# Replacements in a minibinder against a DUF3108 domain-containing protein

The target, a DUF3108 domain-containing protein from Bacteroidota: MRKLSLFLLFSSGLLFANAQLVEVETGGWTTIGKINRLGTTIAKMEYKTNGADTVYSLLMKDFTKQQEPNYFSISFSGTGNSFARFYTLFKSFFISENKSKNYMKTFRLGEYVINLQHTALIGAKAVRLSTRESYINLSEKDIDRIFGYR

The starting binder, a helical miniprotein of 94 residues: DEFVKEQLKLLKKIYEDAKRQLKEKGKEEYVPYAEKVANSLAKYIKENPEEFKKLVKKLAEEDDNEPEEVSRYIFQFMLEQAIRIGEQRMQQQQ

Folding the sequences together gives this model.
């Protein structure tokens, strides 16, 4: 009972505390979601943390020049619940109230001005994401995979 | 063969959607280009079912995706390229 029991109780508390406090801040990027088509990366969402702050990076194949292996990216802070708000804006294009061809969203995300509008892929409804010089077309399934909801 | 049947059903669905979209955009003149590629794909799959199945399985593993989605993307891509070629050729003939 006496010395051994106290030691086990004390040791158990220390082990539990240590198991609870493994939080690793990384200098590297962690993948949230990725789309490959025919062995080619079409889009990839990543994040990295710096303390309480999260930075997201969305890499996308540039559809303006499909014959070239061109990519563009958008980086943005996680402040203001921006990741979830960005996802919600994308998904809004697939609810029945918003199927008008004139439904369009323009907003700033980080230093980028982003435009979302209805488009089509053959065999799927899609959203066109445009920046100043580049665009990509993404189906609802593509969007879900990019945001990690695969 | 069930694999061939399902692939041809999917290809037909995707081709019909491509045709509908072209008509809605006033681009019906490009439908023959999509039709030619759809027919060529159908013939290839009928004549080479095991080769196509192996390709789809390989790409599904590489893309970390379901085989059905890989087939869908192949058909989408091939039809998009066919329409793009038609657009380029007709613009050059202006």
């Amino acid at each position: 009972m006496r010395k051994l029991s106290l030691f086990l109780l004390f040791s158990s508390g220390l082990l539990f505390a240590n198991a609870q406090l493994v939080e690793v801040e990384t200098g590297g990027w962690t993948t949230i979601g990725k789309i490959n088509r025919l062995g080619t990366t079409i889009a990839k969402m990543e994040y990295k943390t710096n303390g309480a702050d999260t930075v997201y990076s969305l890499l996308m194949k540039d559809f303006t020049k499909q014959q070239e292996p061109n990519y563009f990216s958008i980086s943005f802070s996680g402040t203001g619940n921006s990741f979830a708000r960005f996802y919600t804006l994308f998904k809004s294009f697939f609810i029945s109230e918003n199927k008008s061809k004139n439904y369009m969203k323009t907003f700033r995300l980080g230093e980028y001005v982003i435009n979302l509008q209805h488009t089509a892929l053959i065999g799927a409804k899609a959203v066109r994401l445009s920046t100043r010089e580049s665009y990509i077309n993404l189906s609802e399934k593509d969007i879900d995979r990019i945001f990690g909801y695969r | 063969d069930e694999f061939v049947k399902e692939q041809l059903k999917l290809l037909k669905k995707i081709y019909e959607d491509a045709k509908r979209q072209l008509k809605e955009k006033g681009k019906e003149e490009y439908v023959p280009y999509a039709e030619k590629v759809a027919n060529s794909l159908a013939k290839y799959i009928k004549e080479n079912p095991e080769e196509f199945k192996k390709l789809v399985k390989k790409l599904a593993e590489e893309d970390d995706n379901e085989p059905e989605e890989v087939s869908r993307y192949i058909f989408q891509f091939m039809l998009e390229q066919a329409i793009r070629i038609g657009e380029q050729r007709m613009q050059q003939q202006q």

The site centred on two target segments, Asn36 to Gly39 and Leu121 to Gly123, which offered backbone groups for hydrogen bonding and the hydrophobic side chains of Leu38 and Ile122. The target's Gln66, Lys141, Arg145 and Arg150 added polar contacts. All structures here were computed rather than measured, and every effect on binding was a prediction drawn from the modelled interface.

Each step was compared with the baseline, the best design up to that point.

## 1. Ala18His and Arg84Glu

Binder Ala18, in helix 1, rested against target Ile122, and Arg84, in helix 4, hydrogen-bonded to target Gln66. Following these replacements, predicted affinity decreased, so the starting design remained the baseline.

His18 still touched Ile122, but Glu84 found no lasting partner. The lost hydrogen bond or a polar ring beside a hydrophobic side chain could have been responsible.

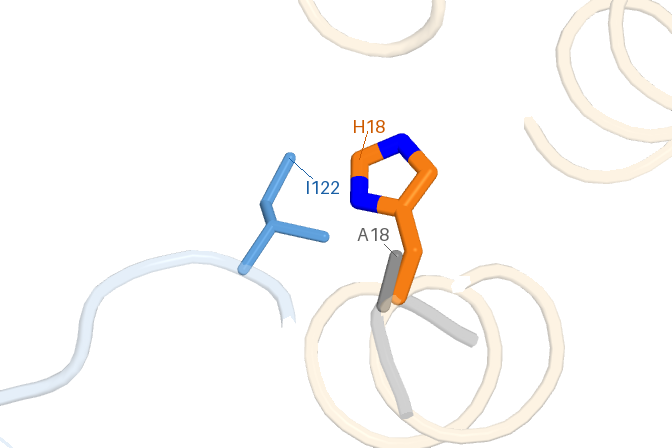
Ala18His beside target Ile122, with the old side chain in gray, the new one in orange and the target in blue. Dashes in these pictures mark polar contacts in a single prediction; a bond that most other predictions lack is treated as absent in the text.

## 2. Ile14Leu and Ser40Ala

Binder Ile14, in helix 1, only grazed target Ile122 and Gly123, while Ser40, in helix 2, had no stable contact. Following the pair, modelled binding was greatly enhanced, and the variant became the baseline.

Leu14 settled against Ile122, while Ala40 stayed off the interface. Binder Asn65 gained a hydrogen bond to the backbone of target Asn36, and binder Glu69 a salt bridge to target Arg145. Leucine branches farther from the backbone than isoleucine and may have fitted better, though alanine could also have stabilised its helix.

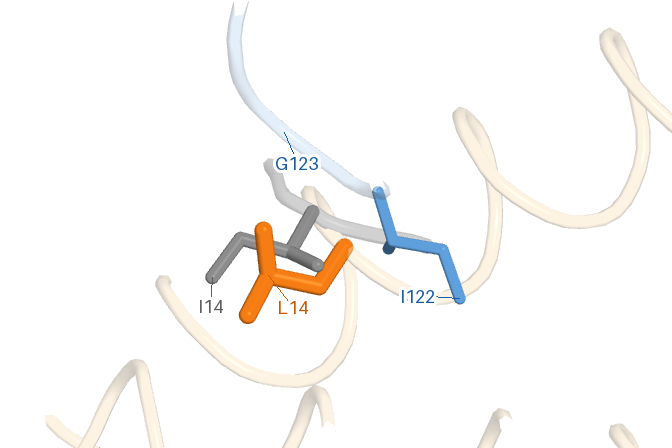
Ile14Leu with target Ile122 and Gly123.

## 3. Tyr73Trp and Arg84Ala

In binder helix 4, Tyr73 lay against target Arg37 and Leu38, and Arg84 touched and hydrogen-bonded to target Gln66. Benchmarked against the baseline, the variant ranked lower for predicted binding and was dropped.

Trp73 contacted target Asn36 and Arg37 but left Leu38, and Ala84 lost Gln66. Binder Asn65 also lost its bond to Asn36, and binder Gln76 its packing against target Ile122. Either the larger ring or the shortened side chain could have caused the decline.

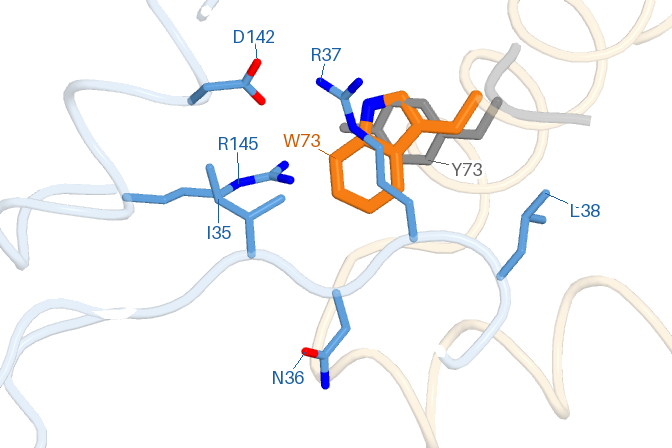
Tyr73Trp among target residues including Asn36, Arg37 and Leu38.

## 4. Leu14Trp and Ala18Phe

Binder Leu14 and Ala18, a helical turn apart, both touched target Ile122. The variant was predicted to bind less strongly and was not kept.

Both rings still reached Ile122. Binder Glu62 and Arg72 gained contacts, but binder Leu79 left Ile122 and the two polar links gained in step 2 disappeared. Two aromatic groups were probably too bulky to fit without disturbing their neighbours.

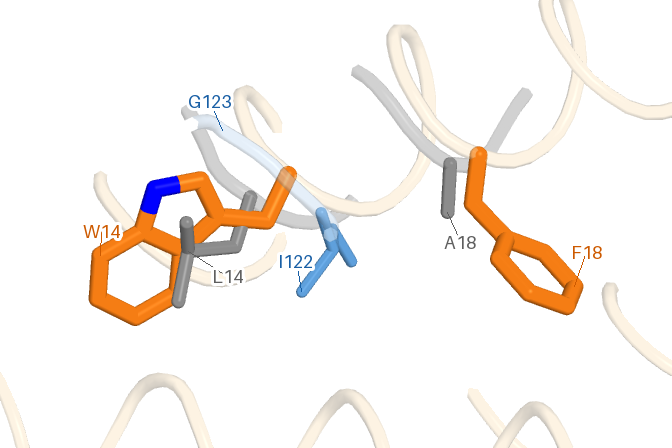
Leu14Trp and Ala18Phe with target Ile122 and Gly123.

## 5. Ala18Glu and Arg84Tyr

Binder Ala18 sat against target Ile122, and Arg84 hydrogen-bonded to target Gln66. The computed binding call was a loss, leaving the baseline unchanged.

Glu18 held no contact, and Tyr84 lay against target Gln67. Binder Asp17, Gln21 and Gln76 lost their hydrogen bonds to the target backbone from Leu121 to Gly123. A carboxylate next to Ile122 may have unsettled that whole segment.

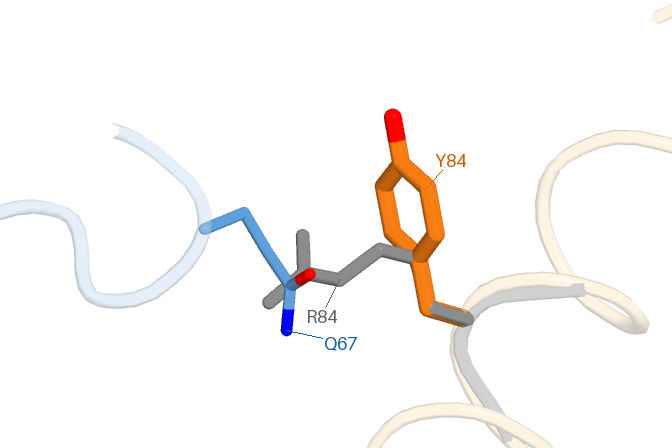
Arg84Tyr near target Gln67, with the old binder laid onto the new pose.

## 6. Glu16Lys and Tyr30Leu

Neither binder Glu16, in helix 1, nor Tyr30, in helix 2, consistently touched the target. With the baseline as reference, predicted affinity was roughly maintained, and the pair was not carried forward.

Lys16 and Leu30 also stayed off the interface, which probably explained why even a charge reversal mattered little.

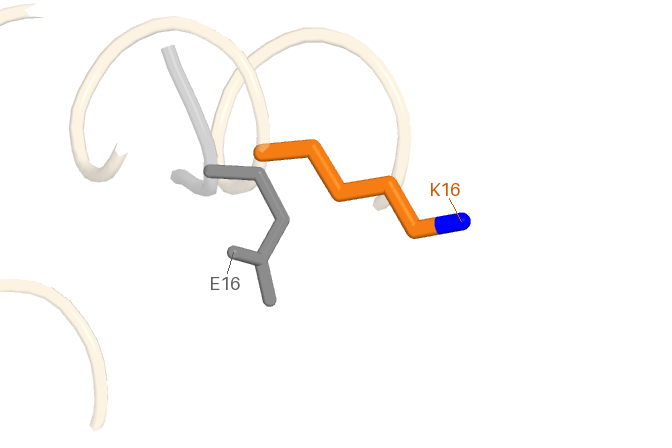
Glu16Lys, with no target residue near enough to be drawn.

## 7. Leu14Ile and Asp17Ser

In binder helix 1, Leu14 contacted target Ile122, and Asp17 hydrogen-bonded to the backbone of target Gly123. Following the replacements, modelled binding was sharply reduced, and the baseline stood.

Ser17 kept the hydrogen bond, but Ile14 only brushed Ile122. The binder shifted, bringing its Ile74 against target Leu38 and losing the polar links from step 2. Looser packing at position 14 was a plausible cause, though serine may have contributed.

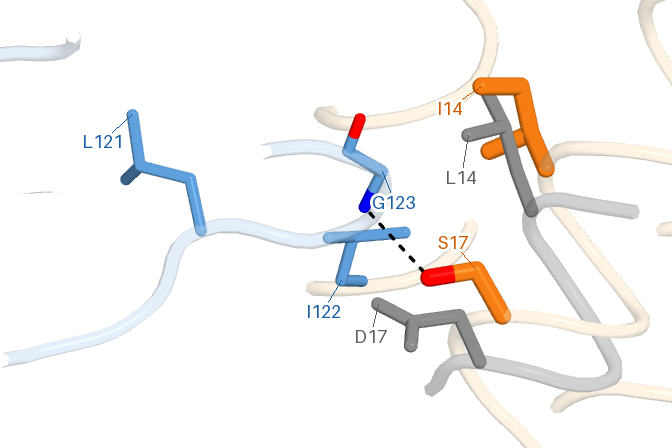
Asp17Ser and Leu14Ile with target Leu121, Ile122 and Gly123.

## 8. Leu14Ile and Phe77Leu

Binder Leu14 leaned on target Ile122, and Phe77, in helix 4, on target Leu38. Against the baseline, this variant ranked far lower for predicted binding and was discarded.

Both new side chains scarcely reached their partners, and the polar links from step 2 were again lost. Loosening both hydrophobic contacts at once probably accounted for the large drop.

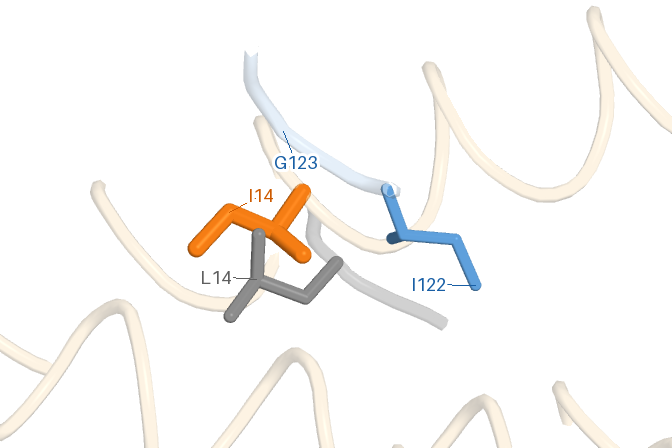
Leu14Ile with target Ile122 and Gly123.

## 9. Leu11Ala and Tyr73Asp

Binder Leu11, in helix 1, had no regular target partner, while Tyr73 touched target Arg37 and Leu38. The variant was expected to bind more strongly and became the baseline.

Asp73 kept both contacts and added a salt bridge to Arg37, whereas Ala11 remained off the interface. Binder Leu14 now also reached target Gly123, and the backbone of binder Asp64 bonded to target Arg150. The step 2 polar links were lost, as was binder Gln76's packing against target Ile122, so these were evidently dispensable here. Charge pairing with Arg37 was a likely benefit, although the two replacements were not tested separately.

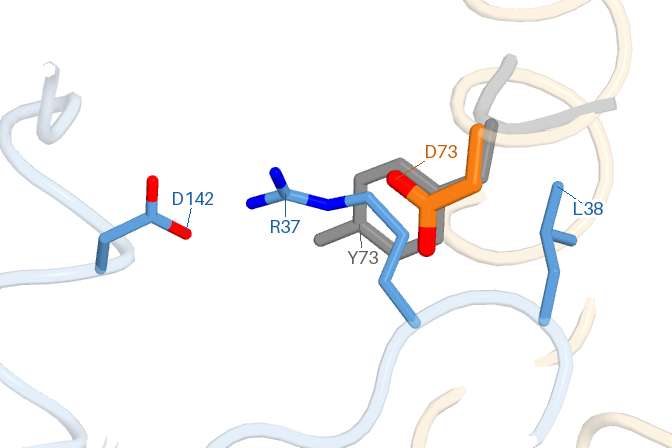
Tyr73Asp with target Arg37, Leu38 and Asp142.

## 10. Leu14Tyr and Asp63Arg

Binder Leu14 touched target Ile122 and Gly123. Asp63, in binder helix 3, lay against target Asn36 and Arg37 and hydrogen-bonded to the backbone of Leu38 and Gly39. The computed binding call was a large loss, and the pair was rejected.

The variant could not be placed reliably on the target, so its contacts were unknown. Arginine cannot accept hydrogen bonds from backbone amides as aspartate does, and tyrosine may have crowded Ile122.

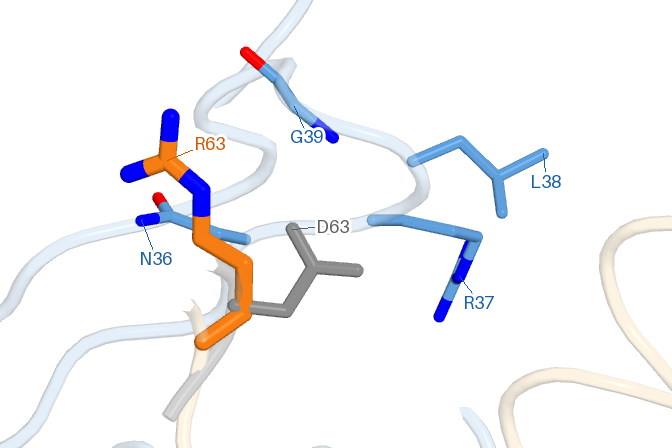
Asp63Arg with target Asn36 to Gly39, the variant laid onto the earlier design's pose.

## 11. Leu14Ile and Gly86Ala

Binder Leu14 contacted target Ile122 and Gly123, while Gly86, in helix 4, had no lasting contact. Relative to the baseline, predicted affinity decreased, and neither replacement was kept.

Ile14 only skimmed Ile122, and Ala86 gained no partner. Binder Asn65 lost its hydrogen bond to target Arg145, while binder Arg84 regained one to target Gln66. Isoleucine had now accompanied a decline with three different partners, which suggested that leucine's shape mattered.

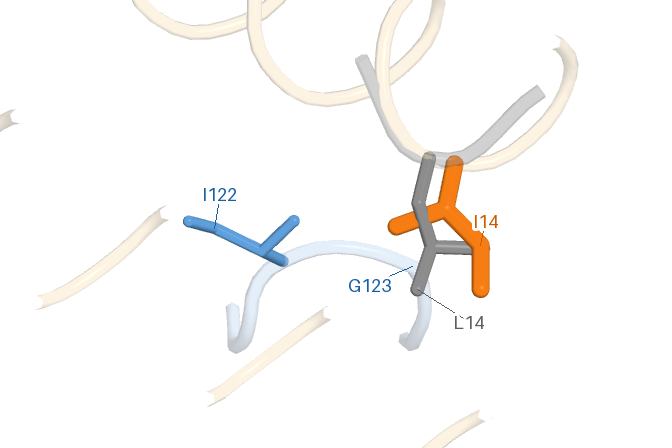
Leu14Ile beside target Ile122 and Gly123.

## 12. Leu59His and Asp64Glu

Binder Leu59, in helix 3, touched target Leu38. Asp64, in the following loop, bonded through its backbone to target Arg145 and Arg150 and formed a salt bridge with the latter. Following the replacements, modelled binding was essentially unaltered, and the baseline was retained.

His59 still met Leu38, but Glu64 lost its contacts. There may have been compensation, since binder Ile74 reached Leu38, binder Arg84 bonded to target Gln66, and binder Arg72 no longer sat near the like-charged target Lys141.

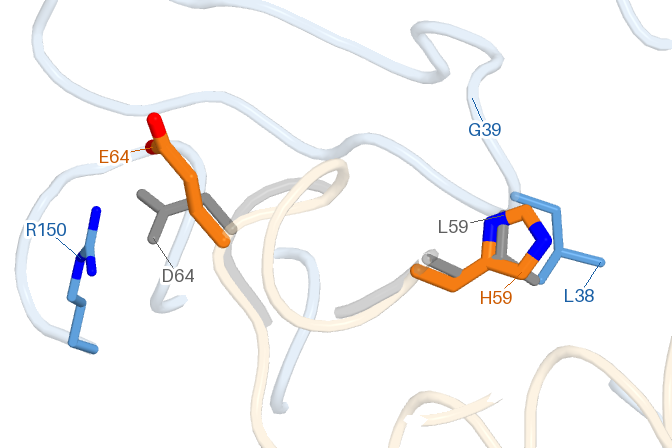
Asp64Glu and Leu59His with target Leu38, Gly39 and Arg150.

## 13. Gln7Asn and Arg72Phe

Binder Gln7, in helix 1, made no stable contact, and Arg72, in helix 4, lay near target Lys141. Benchmarked against the baseline, the variant ranked higher for predicted binding and took its place.

Phe72 rested against target Gly123, while Asn7 stayed off the interface. Removing a repulsion and laying a ring against glycine's accessible backbone could both have helped, though a contribution from Asn7 was not excluded.

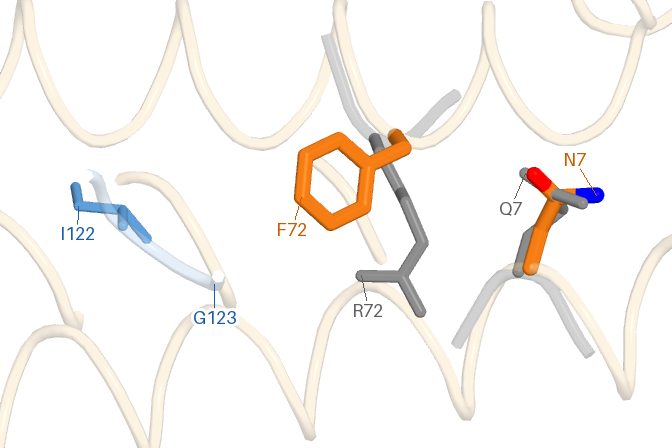
Arg72Phe and Gln7Asn, shown with target Ile122 and Gly123.

## 14. Asp17Tyr and Glu80Val

Binder Asp17 touched target Gly123 and hydrogen-bonded to its backbone, and Glu80, in helix 4, lay along target Ile122. The variant was predicted to bind far less strongly and was set aside.

Tyr17 contacted Ile122 and Gly123 without the hydrogen bond, and Val80 still touched Ile122. Covering a backbone polar group while removing its partner may have been costly, and valine generally suits helices poorly.

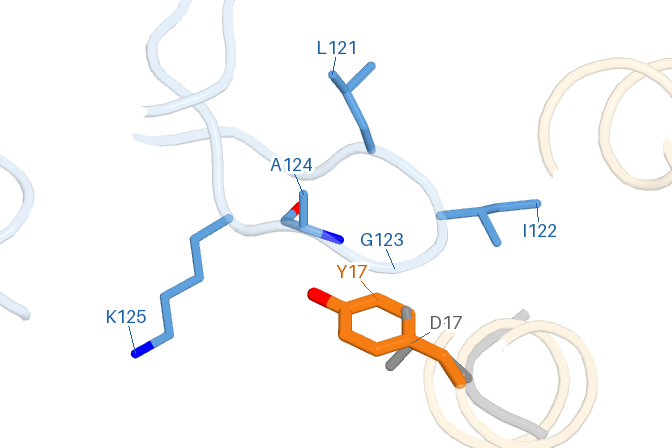
Asp17Tyr with target Leu121 to Lys125.

## 15. Asp63Ile and Glu80Tyr

Binder Asp63 engaged target Asn36 to Gly39, and Glu80 touched target Ile122. The computed binding call was a large loss, so the baseline held.

Ile63 had no lasting contact, and the binder moved. Its Leu59 and Asp73 left target Leu38, and its Asp64 lost the salt bridge to target Arg150. Tyr80 touched target Leu121 and Ile122 and bonded to the latter's backbone, which apparently could not offset these losses. As in step 10, position 63 had lost its ability to accept side-chain hydrogen bonds.

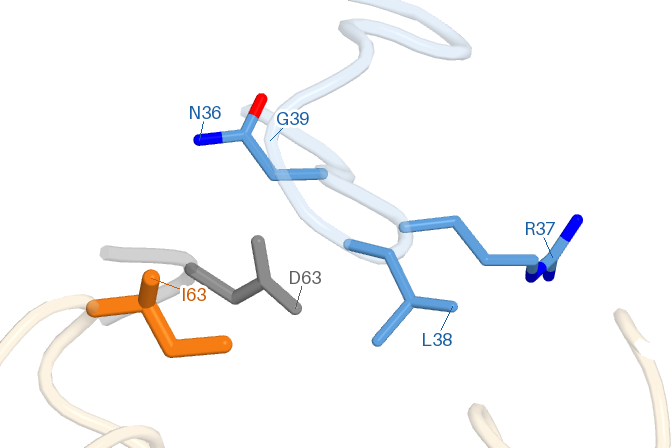
Asp63Ile with target Asn36, Arg37, Leu38 and Gly39.

## 16. Leu14Trp and Asp73Arg

Binder Leu14 contacted target Ile122, while Asp73 touched target Leu38 and paired with Arg37. Predicted affinity decreased steeply relative to the baseline, and the variant was dropped.

Trp14 held no contact, and Arg73 still touched both residues but placed a positive charge beside Arg37. The binder repositioned, with its Gln21 switching from target Leu121 to Gly123 and its Leu22 meeting target Leu121 and Ile122. Its Asp17 hydrogen bond and Asp64 salt bridge were lost. Repulsion and excess bulk probably both contributed.

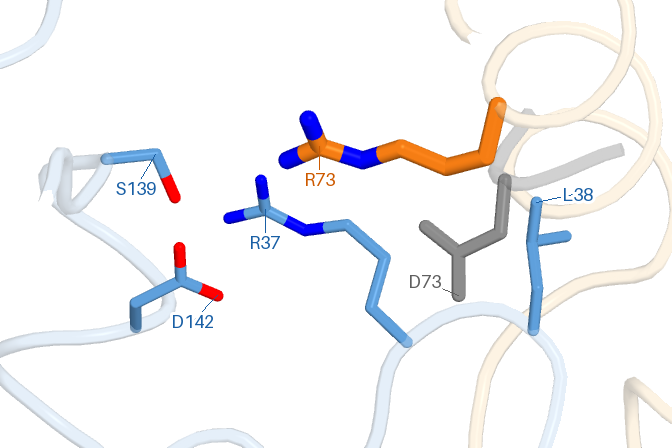
Asp73Arg with target Arg37, Leu38, Ser139 and Asp142.

## The final design and what the target wants

The best design came from step 13 and carried Gln7Asn, Leu11Ala, Ile14Leu, Ser40Ala, Arg72Phe and Tyr73Asp. Its predicted binding was far better than the starting design's, and its interface was modelled with confidence.

Final sequence: DEFVKENLKLAKKLYEDAKRQLKEKGKEEYVPYAEKVANALAKYIKENPEEFKKLVKKLAEEDDNEPEEVSFDIFQFMLEQAIRIGEQRMQQQQ

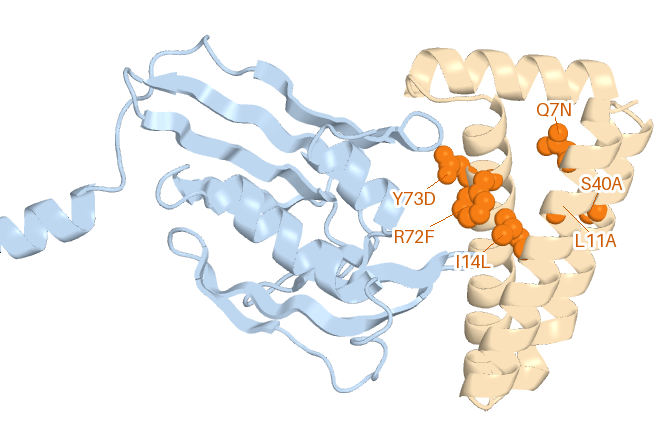
The final complex, with the target in pale blue, the binder in pale orange and side chains that differ from the start as orange spheres.

Because replacements came in pairs, preferences at single positions remained inferences. Around target Ile122, the predictions favored closely fitting, modestly sized binder side chains, namely leucine at 14 and alanine at 18, alongside Leu79 and Glu80. Binder Asp17, Gln21 and Gln76 supplied hydrogen bonds to the nearby target backbone, and an uncharged ring at 72 covered target Gly123.

Around target Leu38, they favored binder Asp63 for backbone hydrogen bonds and Asp73 for pairing with target Arg37, with hydrophobic cover from binder Phe77 and the apparently more tolerant Leu59. Binder Asp64, Asn65 and Glu69 met target Arg150, Arg145 and Lys141, although the Asp64 contacts could be lost in one variant at little predicted cost.

The predictions argued against isoleucine or aromatics at 14, larger or charged residues at 18, tyrosine at 17, a smaller side chain at 77, and tryptophan at 73. They also disfavored removing the carboxylate at 63 and placing positive charges at 72 or 73, beside the target's own basic residues.